Target, an MmcQ/YjbR family DNA-binding protein from Polyangiaceae: MQGPGGILERFRAICMSLPEATEVLAWGHPTFRVKDKIFAGIGGKNGVWSFGVKTTLEMQAGLVATDPRFTIAKYVGKHGWVDVRIDEQKDGPVDWNEVRALVVGSYKMIAPKALASRVED

Starting design, a 64-residue minibinder: MPPPDDRTASIEEIADYVAARLEAAGRDGDAETARRRAAELRDSDDEDDKIDFLFGLNVLLREV

Modelled complex:
Amino acid sequence: MQGPGGILERFRAICMSLPEATEVLAWGHPTFRVKDKIFAGIGGKNGVWSFGVKTTLEMQAGLVATDPRFTIAKYVGKHGWVDVRIDEQKDGPVDWNEVRALVVGSYKMIAPKALASRVED
Amino acid sequence: MPPPDDRTASIEEIADYVAARLEAAGRDGDAETARRRAAELRDSDDEDDKIDFLFGLNVLLREV
């Protein structure tokens, strides 16, 4: 079940399902880390959320060019980070399979190989 | 003063901009923390720490 109040919980559940993931508040916002390195974060206001994940530069460019929900994350964009809008009124229901794929992709780029190999795509 | 350039700004330039926004919002302690962390990271060769810090600043800018 999800709604505006459930988006954070569902996103958190995805991140925290990954091996050795931890949640740390950065400036009051949830960030999710493996071996103390951030692989995702989420923030929201008034029912609109956005989350950040790392991608390859090629994937970042393709997503931003074709999908208005994706933007290059300021100041960290050169390292492959994107921000992803979640706004059910504007974009319709959240595709949680897509969210998981993005989070897992970021996790695998950040985590040590031993941990990343335990995660099914 | 315009926001620092995404491509060329140093970590300290970015932090100074965000700190000014925090001060305008009455969050002087957070502004001091942002500047101190940027100074500590200026000489660091740990790019992951720099990215972590900049990620946090980026999130914060959406709210101040």
């Amino acid at each position: 079940m999800q709604g505006p109040g459930g988006i954070l919980e569902r996103f958190r559940a995805i991140c925290m399902s990954l091996p050795e993931a931890t949640e740390v508040l950065a400036w009051g916002h949830p960030t999710f880390r493996v071996k103390d390195k951030i692989f995702a974060g989420i923030g929201g206001k008034n029912g609109v959320w956005s989350f950040g994940v790392k991608t390859t530069l090629e994937m970042q460019a393709g997503l931003v060019a074709t999908d208005p929900r994706f933007t290059i994350a300021k100041y960290v964009g050169k390292h492959g980070w994107v921000d992803v809008r979640i706004d059910e009124q504007k974009d319709g229901p959240v595709d949680w399979n897509e969210v998981r794929a993005l989070v897992v992709g970021s996790y695998k780029m950040i985590a040590p190989k031993a941990l990343a190999s335990r995660v099914e795509d | 003063m315009p926001p620092p350039d995404d491509r060329t700004a140093s970590i300290e330039e970015i932090a100074d901009y965000v700190a000014a926004r925090l001060e305008a919002a009455g969050r002087d302690g957070d502004a001091e923390t942002a500047r101190r962390r940027a100074a500590e990271l200026r000489d660091s060769d740990d790019e992951d720490d720099k990215i972590d810090f900049l990620f946090g600043l980026n999130v914060l800018l959406r709210e101040v």

All structures and binding effects described here are computed predictions, not experimental measurements.

## Variant 1: D52S

In the starting design, our first template, D52 on helix 3 forms a salt bridge with the target's R33. With serine there, computed binding stays about the same. S52 rests against the target's I38 instead, and binder N58 trades its hydrogen bond to target D83 for one to the backbone of target K74. This template appears able to spare the salt bridge, and we keep it unchanged.

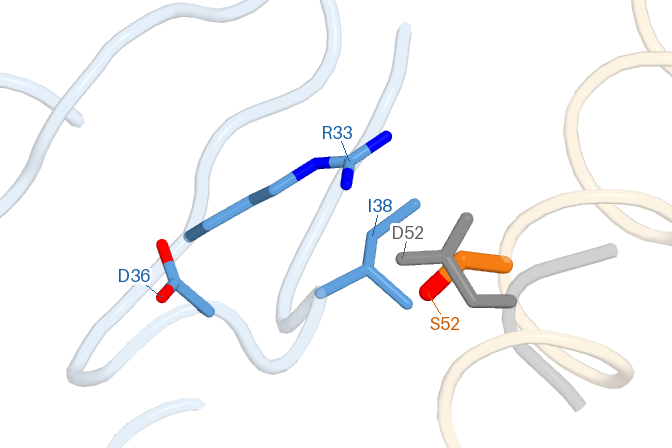
D52S near target R33, D36 and I38, with the old side chain in gray, the new one in orange and target residues in blue. Dashes in these pictures mark polar contacts in a single prediction; the text counts only contacts that most of the models share.

## Variant 2: T33E

The binder's T33, on helix 2, lies against W27 in a target loop. Glutamate leaves predicted binding essentially unchanged. E33 keeps the ring contact, and binder E63 gains a backbone hydrogen bond to target K45. Glutamate's methylene groups may serve against the ring about as well as threonine does.

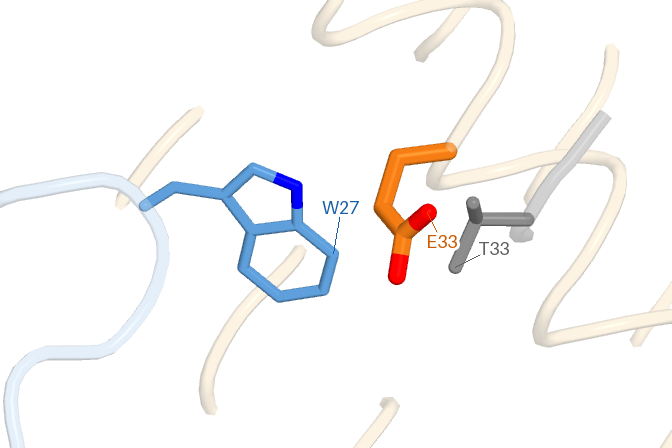
T33E beside target W27.

## Variant 3: T33H

Histidine now replaces the same threonine next to target W27. This variant is predicted to bind about as tightly as the template. H33 also touches W27, and no other contacts change. Small, acidic and aromatic side chains fare alike, suggesting a permissive position, and T33 stays.

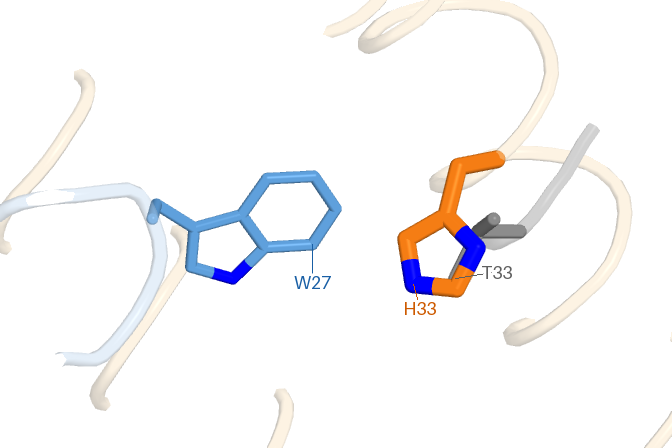
T33H beside target W27.

## Variant 4: F55Y

F55, on helix 3, sits against the target's I38, G41, G52 and W81, where the glycines leave room for a ring on the sheet. Adding a hydroxyl makes no real difference to computed binding. Y55 keeps these contacts and hydrogen-bonds to the backbone of both glycines, while binder D6 and N58 lose packing against target K74. The new bonds may only repay the cost of taking the hydroxyl out of water.

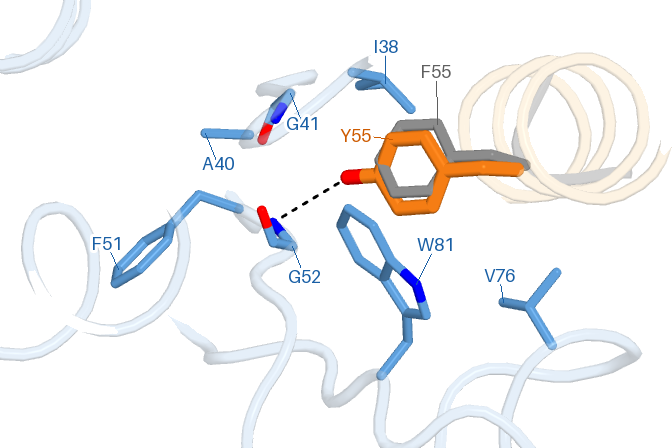
F55Y among target I38, A40, G41, F51, G52, V76 and W81.

## Variant 5: D52G

This edit removes the side chain of binder D52, the salt-bridge partner of target R33. Computed binding holds level. Glycine only grazes target I38, binder I51 picks up target V76, and N58 switches partners as it does with D52S. Again, this template seems not to depend on the aspartate.

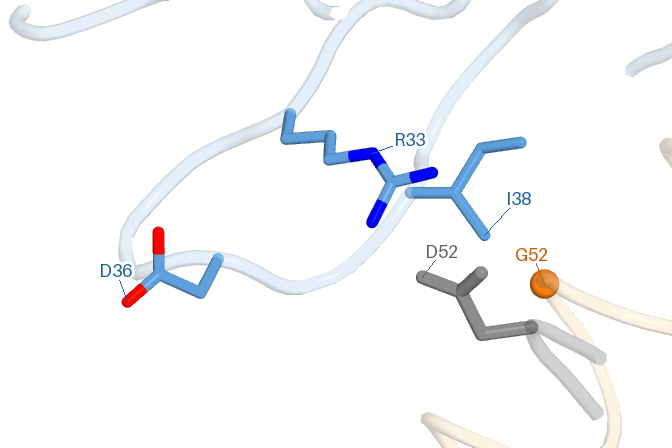
D52G near target R33, D36 and I38.

## Variant 6: A25G

A25, on helix 1, makes no lasting contact with the target. The glycine variant is predicted to bind much as the template does. G25 is equally uninvolved, although binder D6 loses packing on target K74 and N58 loses its bond to target D83. Those contacts lapse even after a remote edit, so they may be marginal.

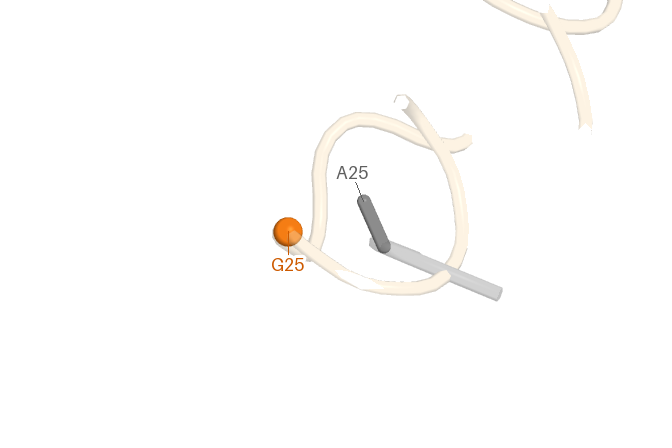
A25G, with no target residue close enough to draw.

## Variant 7: G56N

G56, on helix 3, only brushes the target's W27. With asparagine, computed binding goes up sharply. N56 fits against both W27 and H29 of the target and hydrogen-bonds to H29. Binder L60 now reaches H29 too, and R62 gains a hydrogen bond to target T71.

The likely reason is that asparagine fills space that glycine leaves empty, while its amide gives the histidine a polar partner. Replacing a flexible glycine may also steady the helix. G56N is carried forward into the template.

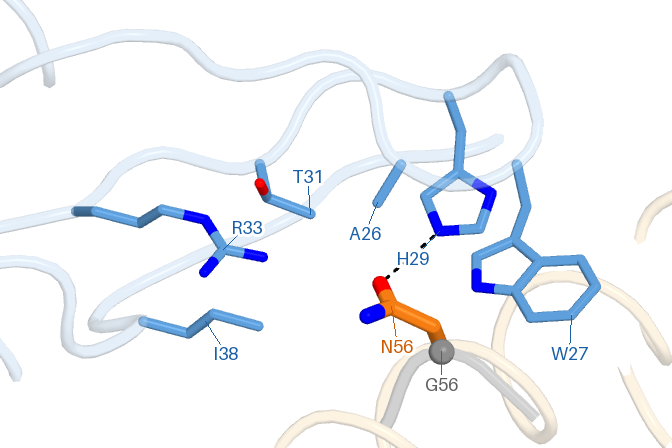
G56N with target A26, W27, H29, T31, R33 and I38.

## Variant 8: I51M

I51, on helix 3, leans on H79 in a target loop. Methionine brings no appreciable change in predicted binding. M51 touches target V76 as well as H79, while binder R62 settles against target S50 and V64 makes a backbone hydrogen bond to target K45. The longer chain's reach may be offset by the cost of ordering it, and I51 stays.

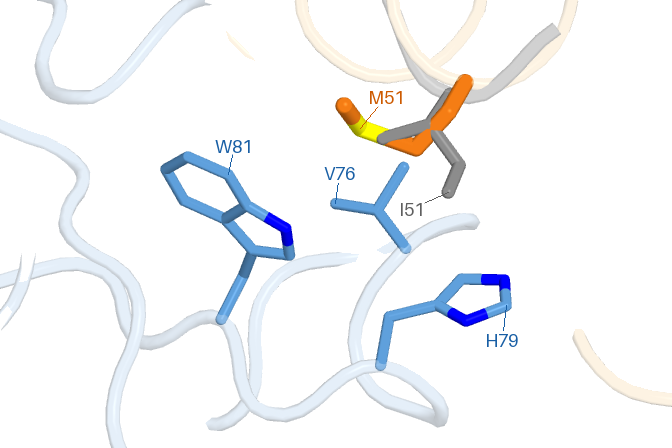
I51M near target V76, H79 and W81.

## Variant 9: D52S

We return to this edit on the template carrying N56, where D52 pairs with target R33 and also touches target I38. The variant is predicted to bind far more weakly. S52 keeps the I38 contact but loses the salt bridge, and N56 loses its hydrogen bond to target H29. Binder R27 and A34 both let go of target W27. New contacts elsewhere, including N56 with target A26, do not compensate.

Since serine and glycine are both tolerated in the starting design, the salt bridge probably matters in context. It may hold helix 3 where N56, one turn along, can reach H29. We keep D52.

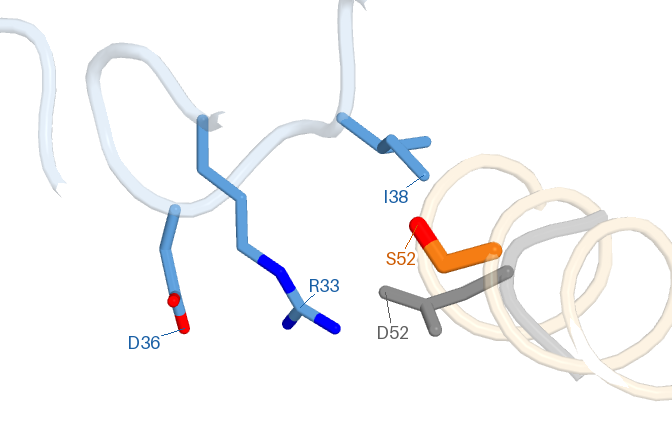
D52S near target R33, D36 and I38.

## Variant 10: Y17W

Y17, on helix 1, has only a glancing contact with the target's Y75. Computed binding goes down with tryptophan, so the edit is dropped. W17 is just as loosely associated with Y75, and the contacts do not explain the decline. The larger ring might fit less well among the binder's own helices.

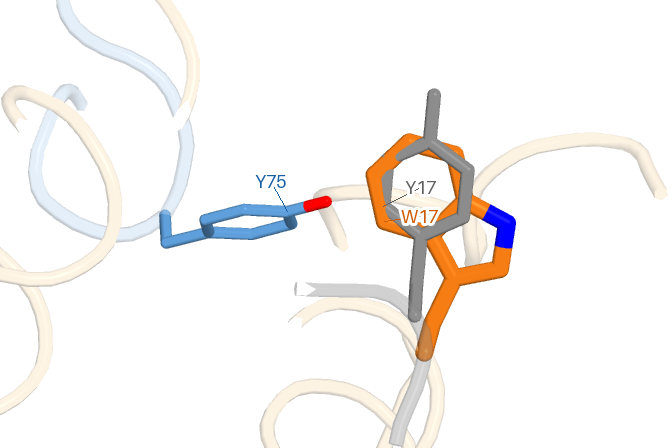
Y17W near target Y75.

## Variant 11: L61N

L61, near the end of helix 3, presses on Y75 in a target loop. The asparagine variant is predicted to bind more tightly. N61 itself only skims target K74 and Y75, but binder V18 and L57 now close in on Y75, and D48 packs against target K37. R62 gives up its hydrogen bond to target T71.

The benefit appears indirect: withdrawing the leucine may let Y75 settle against other hydrophobic side chains of the binder. L61N joins G56N in the template.

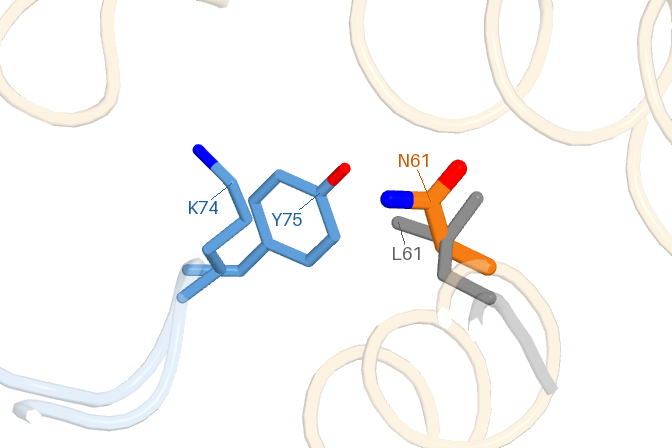
L61N near target K74 and Y75.

## Variant 12: N58R

N58, on helix 3, lies along the target's K74 and Y75 and hydrogen-bonds to its D83. With arginine, computed binding is about level with the template. R58 makes a salt bridge to D83 and extends its packing to target A73, and N61 gains a hydrogen bond to Y75. However, binder R27 and A34 lose touch with target W27, and D6 loses packing on K74. Gains and losses may cancel, and N58 stays.

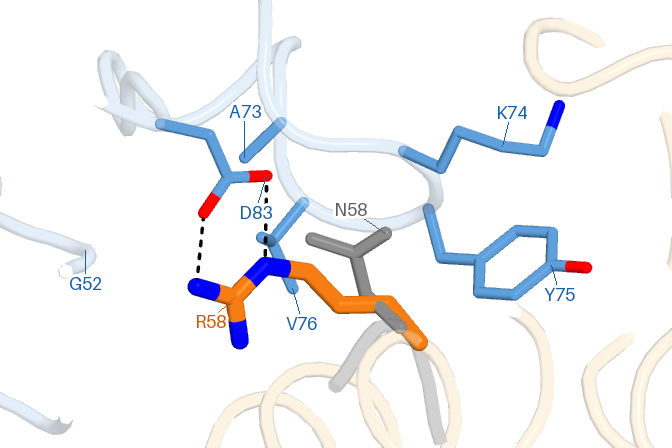
N58R with target G52, A73, K74, Y75, V76 and D83.

## Variant 13: I51L

Leucine replaces binder I51, which rests on target H79. Predicted binding hardly moves. L51 spreads across the target's V76, H79 and W81, but as with methionine, the wider contact brings no advantage. A medium-sized hydrophobic side chain seems sufficient here, whatever its branching.

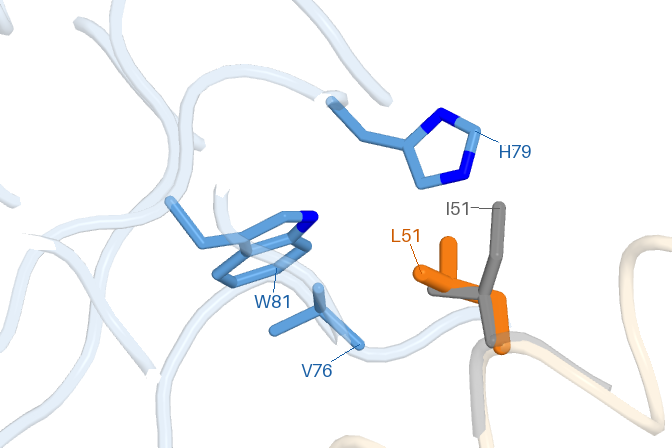
I51L near target V76, H79 and W81.

## Variant 14: R37K

The binder's R37, on helix 2, has no persistent partner on the target. Swapping it for lysine leaves computed binding where it is. The lysine finds no partner either, and conserving the charge at such a position probably changes little that the target encounters.

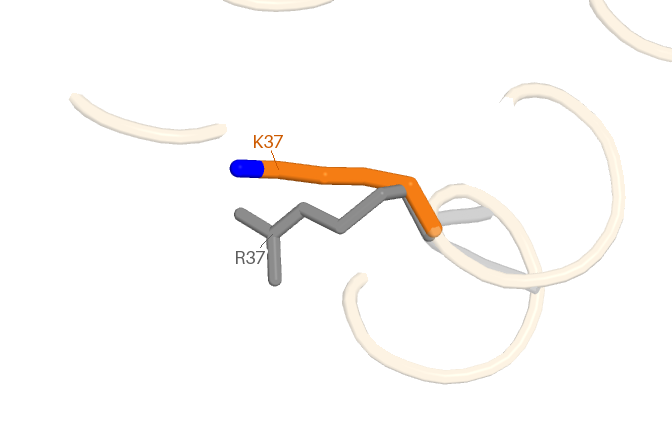
R37K, with no target residue near enough to draw.

## Variant 15: F53L

F53, on helix 3, is among the side chains touching the target's W27. The leucine variant is predicted to bind about as well as the template. L53 scarcely reaches the tryptophan, so this particular ring contact seems dispensable, perhaps because other binder residues still surround W27. The template keeps F53.

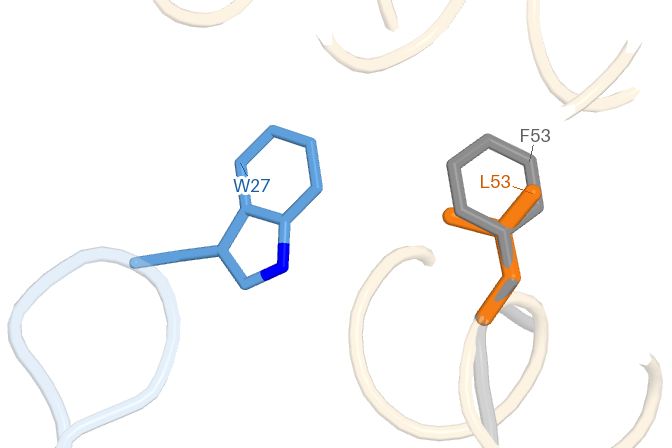
F53L beside target W27.

## Variant 16: L60R

L60, on helix 3, packs against both W27 and H29 of the target. With arginine, computed binding goes down steeply. R60 still touches both residues and adds hydrogen bonds to H29 and the W27 backbone, and binder L57 gains a contact with W27. Yet binder D30 and N56 lose their packing on W27, and R27 loses its hydrogen bond to that residue's backbone.

The long, charged side chain probably displaces its neighbors and is costly to strip of water between the rings. Its hydrogen bonds apparently cannot make up for that, and L60 stays.

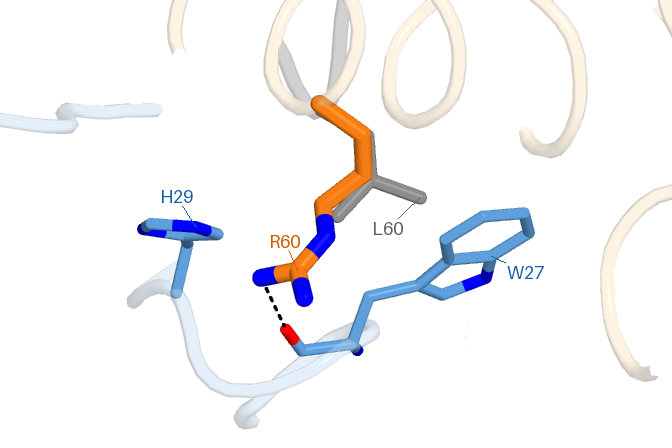
L60R with target W27 and H29.

## Variant 17: D30E

D30, on helix 2, sits against the target's W27. Lengthening it to glutamate has little effect on predicted binding. E30 makes only faint contact with the ring, and binder R27 loses its hydrogen bond to the W27 backbone. Neither contact seems essential by itself, and the template is unchanged.

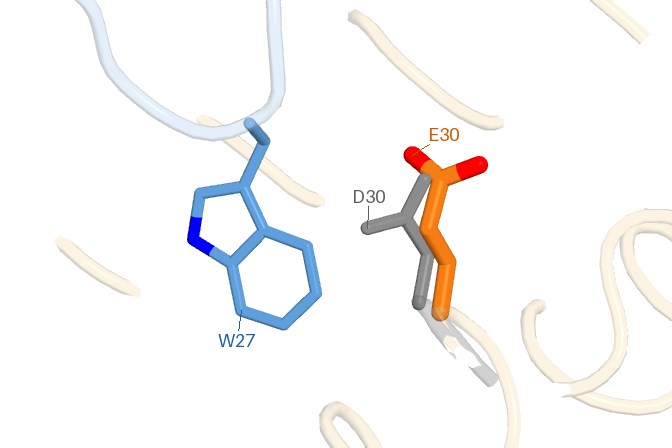
D30E beside target W27.

## Final design

The best design overall is the template carrying G56N+L61N. It is predicted to bind far more tightly than the starting design, and its interface is modelled with confidence.

Final sequence: MPPPDDRTASIEEIADYVAARLEAAGRDGDAETARRRAAELRDSDDEDDKIDFLFNLNVLNREV

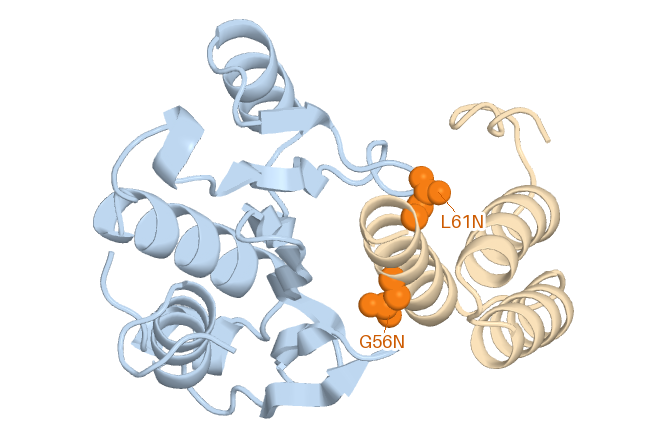
The final complex, with the target in pale blue, the binder in pale orange and the side chains that differ from the start as orange spheres.

## What this target wants from a binder

The predictions favor a helix laid across the target's sheet, with close packing around target W27 and H29. Binder position 56 benefits from asparagine, which touches both rings and hydrogen-bonds to H29. Position 60 does much better with hydrophobic leucine than with arginine. With N56 present, aspartate at 52 is strongly preferred to serine, likely for its salt bridge to target R33.

Against the target's I38, G41, G52 and W81, an aromatic ring at binder position 55 carries the packing, with phenylalanine and tyrosine faring alike. Target Y75 is met by binder I14, V18, L54 and L57, and the predictions prefer asparagine to leucine beside it at 61. Binder D6, D48 and R62 pair with target K74, K37 and D83, respectively, though none is tested by an edit. Position 58 accepts asparagine or arginine facing D83, position 51 takes isoleucine, leucine or methionine, and positions 30, 33 and 53 tolerate the edits tried.

The predictions argue against leaving glycine at 56, placing arginine at 60, enlarging Y17 to tryptophan, or giving up D52 once N56 is in place. Extra hydrogen bonds alone do not ensure tighter predicted binding, and an edit that is neutral on one template can be costly on another.